The target is the proteinase inhibitor I42 chagasin domain-containing protein from Rhodoblastus.

Target sequence: MISLNFSKTLAALALASPLLVGGPARAEPLRLTEADAGKSFALRVGDEVEVRLGETASTGFVWSEQADGAPGLKKLGRDSDYPKPLPGAPGAAIFRYRAEVSGATVLSLRCARGWEKNQPPVQEFSARFDIRP

Starting minibinder sequence: ETILEKIKKIVEKILNSEDYEEMQKLYQQFEYLIIELGENEEDGDEEEISPIIDEVYKQIDYKFDYQEKKEKKKKKKKKKKKK

Predicted structure:
């Protein structure tokens, strides 16, 4: 009974530890493109990643996740950037993530028609992340 | 309503429009629906879906080319009227 009170005092000292743990997140996301395919990157928990990949969605060839890097990465969203809403105009897929769990992980994306399950992708992207506290 | 059915409706609206700005807004919706179709891996026969997507893209491309030529003619007429 009395020894449990000493555990509470130690827990109070541990409460000060959250202020000493966790380095600052990056000020801006790590921005990757096709040129970064196959590379490895260091992240800290809280850092964000933005992957921008060229596509022409109207043909049906769209980027999607093969491996989303979970649990190390948490997906924040997938956006599209088509500044000219015209057939054949170049556009991009934008995938956003946050590093949430320390460890090594792999992000893998493929460009394909999702309904064509027996066809190889027309393009692939991969990146490795070493996520530190 | 399936994503493919939504795509067919948007395509019909594009093909029947003569308003270039409207066509551009509808085309943006079409692009997002194609992305959604691919991401959700909707149950569908590849042999059915792929020819539909190929055909509608060709129809949209032709329609935009036609309408773009009309817009260029309108701009040339406006240029001449300023003189």
């Amino acid at each position: 009974m009395i020894s449990l009170n000493f555990s509470k005092t130690l827990a109070a000292l541990a409460l000060a530890s959250p202020l000493l743990v966790g380095g600052p997140a990056r000020a801006e996301p790590l921005r990757l493109t096709e040129a970064d395919a196959g590379k490895s990157f260091a992240l800290r928990v809280g850092d964000e990643v933005e992957v921008r990949l060229g596509e022409t969605a109207s043909t049906g060839f769209v980027w999607s996740e093969q491996a989303d890097g979970a649990p190390g990465l948490k997906k924040l969203g997938r956006d599209s950037d088509y500044p000219k809403p015209l057939p054949g105009a170049p556009g991009a897929a934008i995938f956003r993530y946050r590093a949430e769990v320390s460890g090594a992980t792999v992000l893998s994306l493929r460009c394909a028609r999702g309904w064509e399950k027996n066809q190889p992708p027309v393009q692939e992207f991969s990146a490795r992340f070493d996520i530190r506290p | 309503e399936t994503i493919l059915e939504k795509i067919k409706k948007i395509v019909e609206k594009i093909l029947n429009s003569e308003d270039y700005e409207e066509m551009q807004k509808l085309y943006q919706q079409f692009e997002y629906l194609i992305i959604e179709l691919g991401e959700n891996e909707e149950d569908g026969d590849e042999e059915e879906i792929s020819p539909i997507i190929d055909e509608v893209y060709k129809q949209i491309d032709y329609k935009f080319d036609y309408q773009e030529k009309k817009e260029k003619k309108k701009k040339k007429k406006k240029k001449k009227k300023k003189k």

All structures and binding effects described here are computed predictions rather than laboratory measurements.

## Round 1: position 68

What consequence does changing the binder's E to D at position 68 have for binding?

Prediction: None; binding is essentially unchanged. Neither acidic side chain, on helix 3, keeps steady contact with the target. The binder's Y20 picks up target L86 without apparent benefit, and the starting design remains the template, the best design so far.

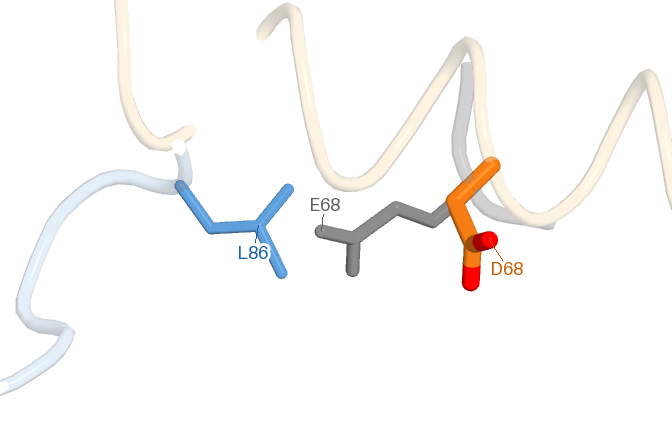
E to D at position 68 with target L86, showing the old side chain in gray, the new one in orange and the target in blue. In every panel, a dashed line is a polar contact in that particular model; a bond that most other predictions lack is treated as absent in the text.

## Round 2: position 60

Rank I to L at position 60 against the template: which binds more strongly?

Prediction: The variant appears stronger. On helix 3, isoleucine only grazes target P87, whereas leucine rests against it. Branching farther from the backbone probably helps it reach the proline ring. Nearby, the binder's Y27 gains a hydrogen bond to the backbone of target L86, while its Y57 loses one to target G88. This variant becomes the template.

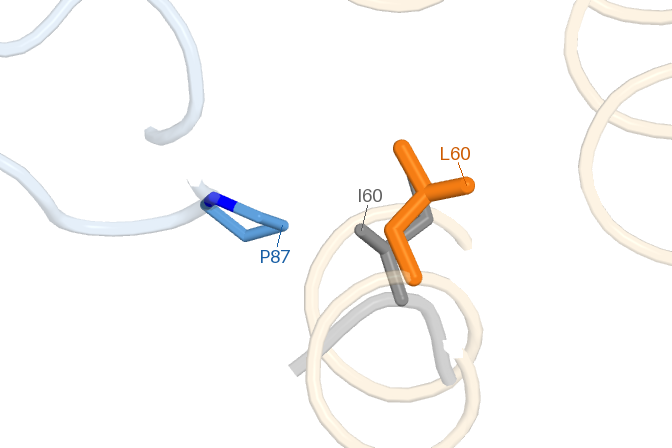
I to L at position 60, beside target P87.

## Round 3: positions 49 and 60

Would I to T at position 49, with L to I at position 60, strengthen the binder's grip?

Prediction: No, it weakens the grip. T49 still touches target W115, though with less nonpolar surface to offer, and I60 falls back from target P87. Undoing the previous gain could explain the loss, so threonine's share is unclear. The template stays.

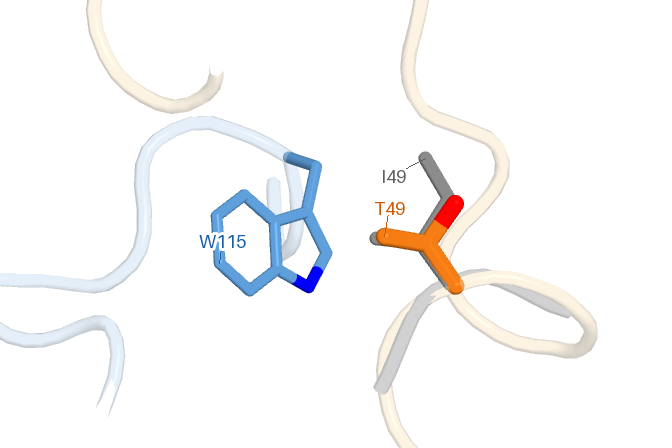
I to T at position 49, beside target W115.

## Round 4: positions 20 and 38

How do Y to F at position 20 and G to N at position 38 affect binding?

Prediction: Binding is about the same. On helix 2, F20 makes fuller contact with target L86. Where glycine hardly reaches the target, N38 hydrogen-bonds to the backbone of target G60 and G114 and touches V62, R113 and W115. The binder's Y27 loses its backbone hydrogen bond, possibly offsetting these gains. Neither edit is kept.

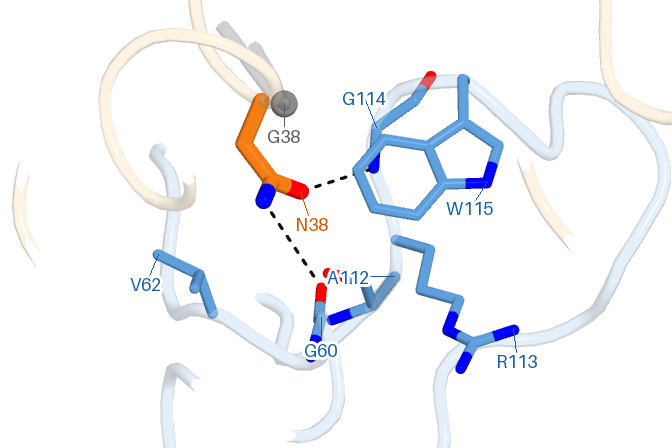
G to N at position 38, among target G60, V62, R113, G114 and W115.

## Round 5: position 57

Which binds more strongly, the template or a variant with Y to R at position 57?

Prediction: Neither; they look equivalent. Tyrosine lies against target S58, P87 and G88. Arginine touches target S58 and T59 and brings its positive charge near target R113. The contacts do not explain why this is tolerated. The template keeps Y57.

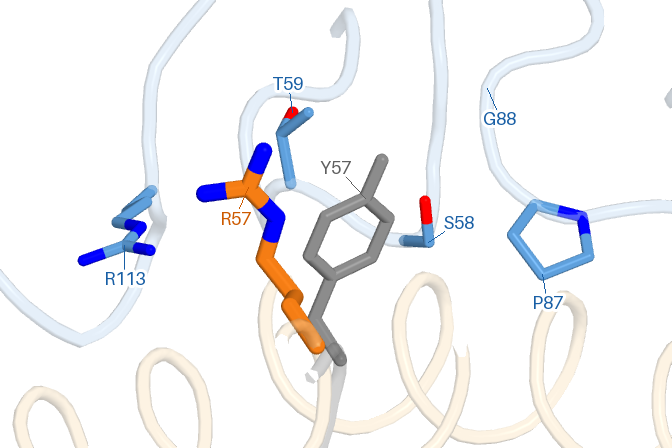
Y to R at position 57, with target S58, T59, P87, G88 and R113.

## Round 6: positions 35, 38 and 41

Would I to M at position 35, G to N at position 38 and E to G at position 41 tighten the grip?

Prediction: No, binding stays roughly where it was. Position 35 trades target V62 and R78 for S80 and Y82. N38 again forms its backbone hydrogen bonds, but the binder's loop loses the salt bridge from E41 to target K117. Gains and losses may cancel, and the template stands.

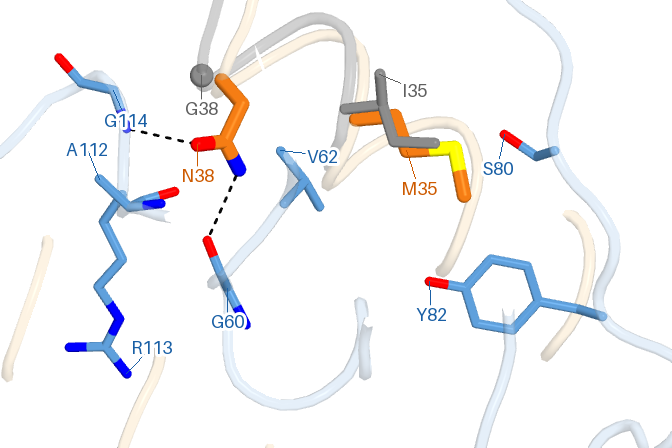
I to M at position 35 and G to N at position 38, with target G60, V62, S80, Y82 and G114.

## Round 7: positions 46, 50 and 54

What happens to binding with E to I at position 46, S to N at position 50 and D to N at position 54?

Prediction: Binding becomes much weaker. I46 still touches target E116 but loses W115, while N50 preserves serine's hydrogen bonds to both. At position 54, a salt bridge with target R113 becomes a neutral hydrogen bond. Removing acids from this part of helix 3 is a plausible cause, though no edit is isolated. All are discarded.

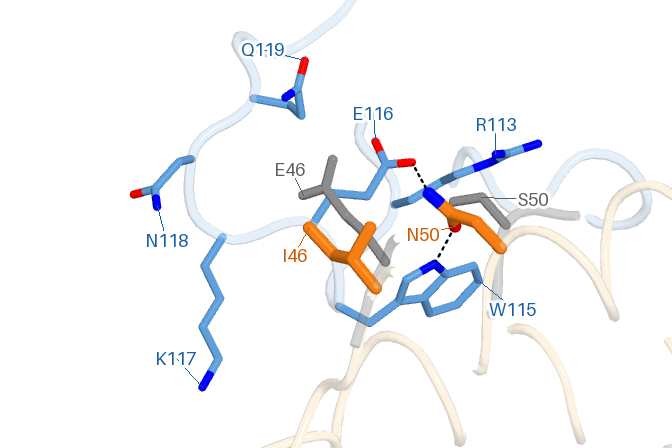
E to I at position 46 and S to N at position 50, near target R113, W115 and E116.

## Round 8: position 54

Rank D to Y at position 54 against the template: which holds the target more strongly?

Prediction: The template binds more strongly and is retained. Aspartate forms a salt bridge with target R113, while tyrosine finds no lasting partner. With no other contact changing, this suggests that the charge pair matters, in keeping with round 7.

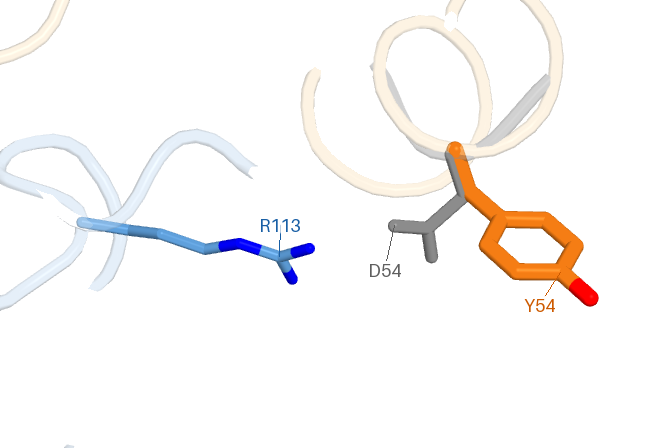
D to Y at position 54, near target R113.

## Round 9: positions 24, 37 and 53

Would Q to R at position 24, L to T at position 37 and I to A at position 53 strengthen binding?

Prediction: No, binding hardly moves. R24 loses target P85, T37 only brushes target W115, and A53 still touches that tryptophan. New contacts from the binder's L4 to target W115 and from its I34 to target G60 may compensate. The template is unchanged.

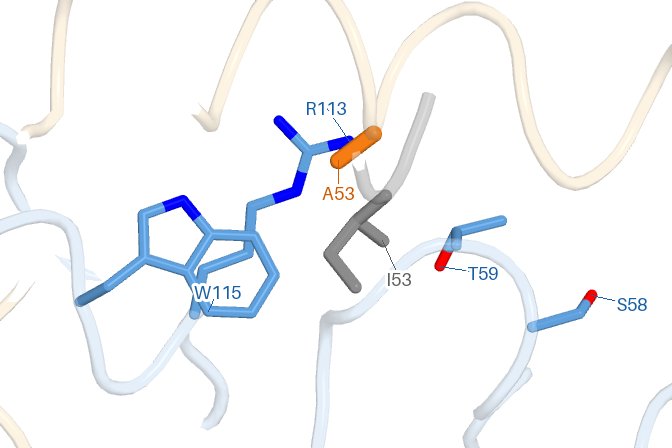
I to A at position 53, with target S58, T59, R113 and W115.

## Round 10: position 28

What consequence does Q to I at position 28 have for binding?

Prediction: None to speak of. Both side chains lean against target P85 from helix 2, so the more hydrophobic one adds no new partner. The template keeps Q28.

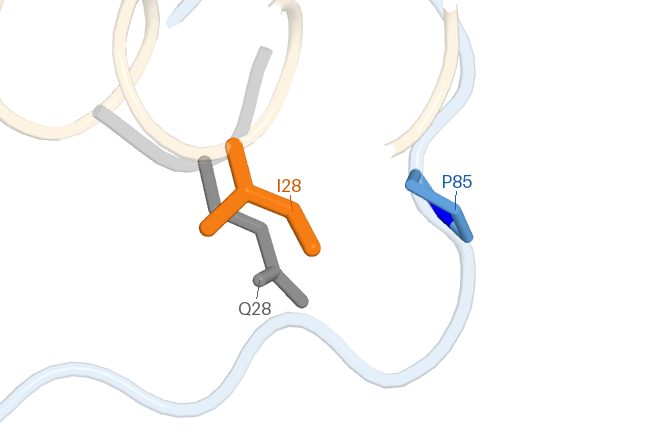
Q to I at position 28, beside target P85.

## Round 11: positions 24, 27 and 50

Which binds more strongly, the template or a variant with Q to V at position 24, Y to Q at position 27 and S to D at position 50?

Prediction: The variant appears stronger. V24 keeps contact with target P85. Q27 still lies along target P85, L86 and P87, but gives up tyrosine's backbone hydrogen bond and its contact with S58. D50 keeps a hydrogen bond to target W115 and adds a salt bridge with R113, at the price of sitting near the negative E116.

The extra charge pair is an attractive explanation, but the credit cannot be divided. All three edits enter the template.

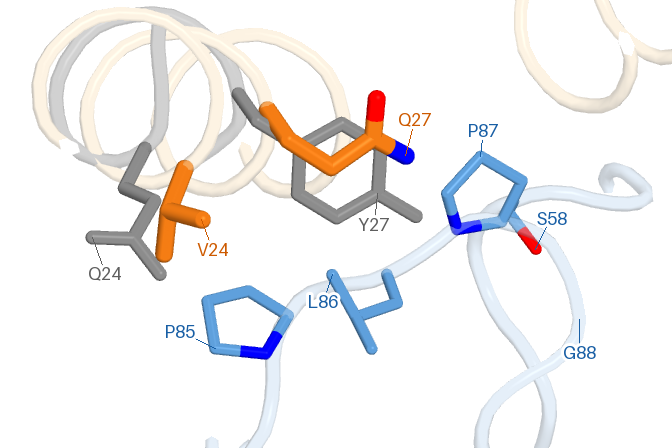
Y to Q at position 27 and Q to V at position 24, along target S58, P85, L86 and P87.

## Round 12: positions 30 and 38

Would F to Y at position 30 and G to Q at position 38 improve the grip?

Prediction: No, binding stays about level. Y30 keeps contact with target S58 and adds a hydrogen bond to its backbone. Q38 reaches the backbone of target G60 and G114, as asparagine does. New hydrogen bonds may merely repay the cost of displacing water. Neither edit is carried forward.

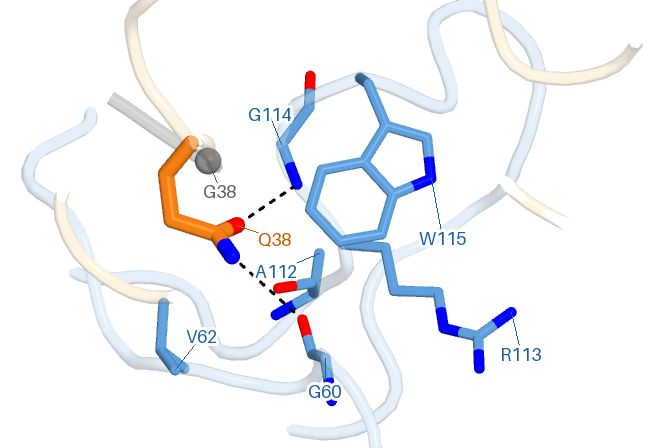
G to Q at position 38, among target G60, V62, G114 and W115.

## Round 13: position 28

How does Q to L at position 28 affect binding?

Prediction: Binding becomes much weaker. Glutamine touches target P85, but with leucine the complex cannot be modelled reliably, leaving no contacts to explain the loss. Isoleucine is tolerated here on an earlier template, so hydrophobicity alone is an unlikely cause. Q28 stays.

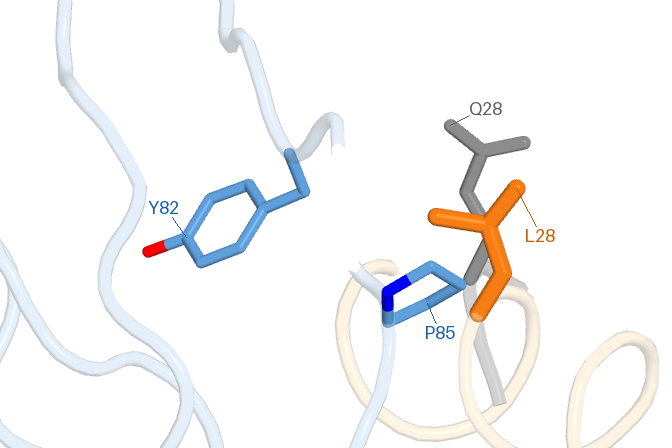
Q to L at position 28, with target Y82 and P85.

## Round 14: position 38

Rank G to I at position 38 against the template: which binds more strongly?

Prediction: The template, by a wide margin, so it stays. Glycine just skims target G114 and W115, and isoleucine yields no trustworthy placement of the binder. Since asparagine and glutamine both fit, the trouble may be a branched, nonpolar side chain that crowds the target's backbone without hydrogen-bonding to it.

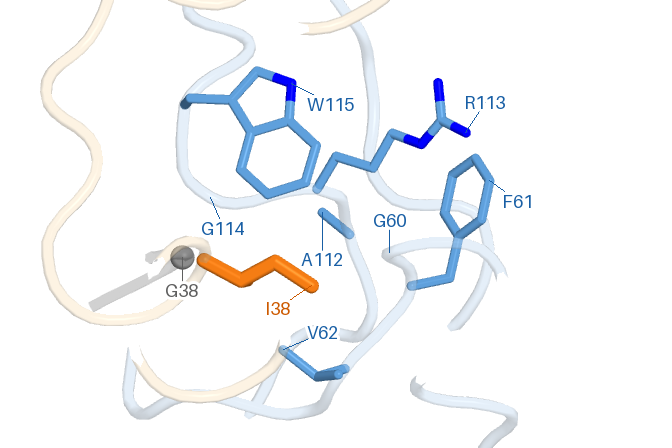
G to I at position 38, with the variant laid onto the earlier design's pose near target G60, V62, G114 and W115.

## Round 15: positions 46, 50 and 61

Would E to D at position 46, D to I at position 50 and D to A at position 61 strengthen the grip?

Prediction: No, they weaken it greatly. The shorter D46 loses hydrogen bonds to target Q119 and the backbone of K117. I50 gives up both the salt bridge with target R113 and the hydrogen bond to W115. Position 61 only grazes target P87 either way. The lost polar contacts are the likeliest cause, and the template holds.

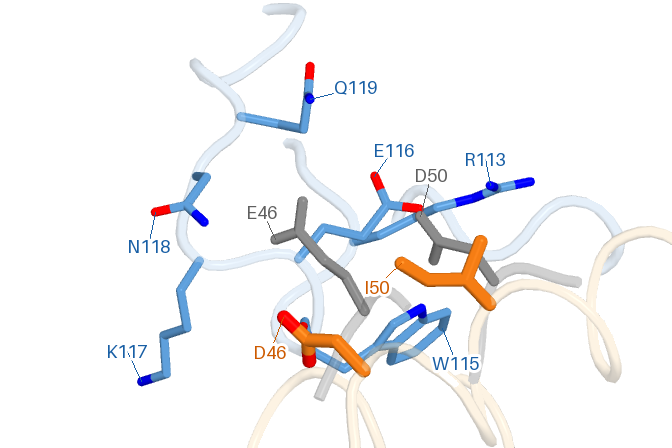
E to D at position 46 and D to I at position 50, with target R113, W115, E116, K117 and Q119.

## Round 16: positions 38 and 71

What do G to N at position 38 and E to D at position 71 do to binding?

Prediction: Binding becomes stronger. Unlike glycine, N38 hydrogen-bonds to the backbone of target G60 and G114 and nestles against V62 and W115. Position 71 has no steady target contact before or after.

Asparagine is therefore the likelier contributor, although it is never tested alone. It brings no net gain in rounds 4 and 6, so any benefit seems to depend on the surrounding sequence. Both edits join the template.

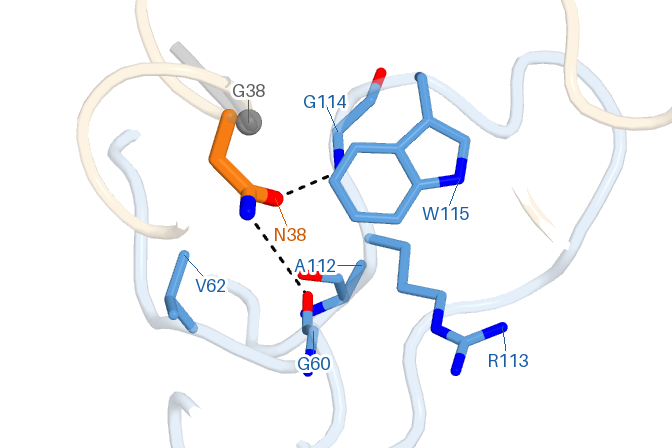
G to N at position 38, beside target G60, V62, G114 and W115.

## Round 17: positions 32 and 64

Which binds more strongly, the template or a variant with Y to R at position 32 and F to V at position 64?

Prediction: The template binds far more strongly. R32 loses tyrosine's contact with target S80. The smaller V64 still touches target L86 and P87, but the binder's Q27 loses target P85 and L86, and its Q28 loses P85. Removing the aromatic rings may loosen the fit along this loop, though their roles cannot be separated. Neither edit is kept.

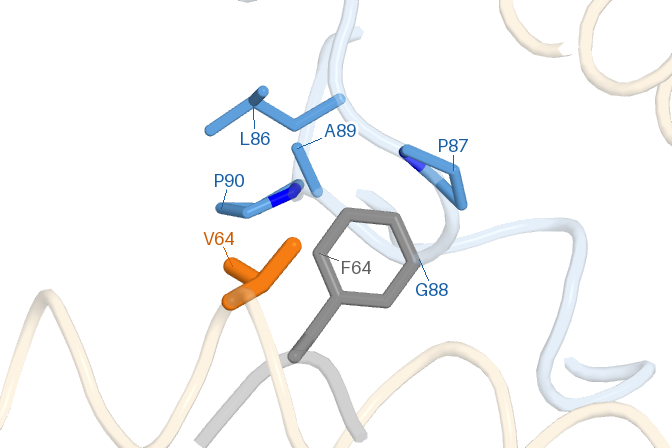
F to V at position 64 near target L86 and P87, with the old binder laid onto the new pose.

## What the predictions favor

The best design is the template from round 16, with a confidently modelled interface and predicted binding far stronger than at the start. It carries V24, Q27, N38, D50, L60 and D71.

Final sequence: ETILEKIKKIVEKILNSEDYEEMVKLQQQFEYLIIELNENEEDGDEEEIDPIIDEVYKQLDYKFDYQEKKDKKKKKKKKKKKK

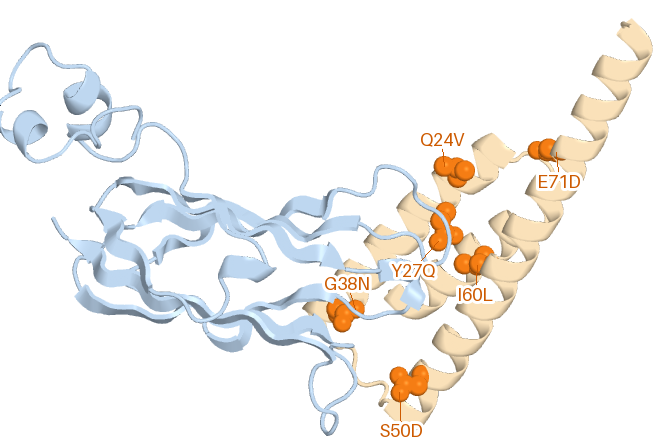
The final complex, with the target in pale blue, the binder in pale orange and side chains that differ from the start as orange spheres.

Along the target's P85 to P87 loop, the predictions favor close, largely nonpolar contact from the binder's V24, Q27, Q28, L60 and F64. Leucine over isoleucine at position 60 is the only gain traced to a single edit. Nearby, the binder's F30, E31, I34 and Y57 cover target A57 and S58.

Around target R113 to K117, the predictions favor acids at binder positions 50 and 54 to pair with R113, and a glutamate at 46 long enough to reach the K117 backbone. The binder's L37, I49 and I53 surround target W115, although smaller residues at 37 and 53 are tolerated in one combination. Position 38 suits an amide, most promisingly asparagine, that can hydrogen-bond to the target's backbone.

The predictions argue against isoleucine at 38, leucine at 28, tyrosine at 54, stripping the polar contacts from positions 46, 50 and 54, and replacing the aromatic rings at 32 and 64 together.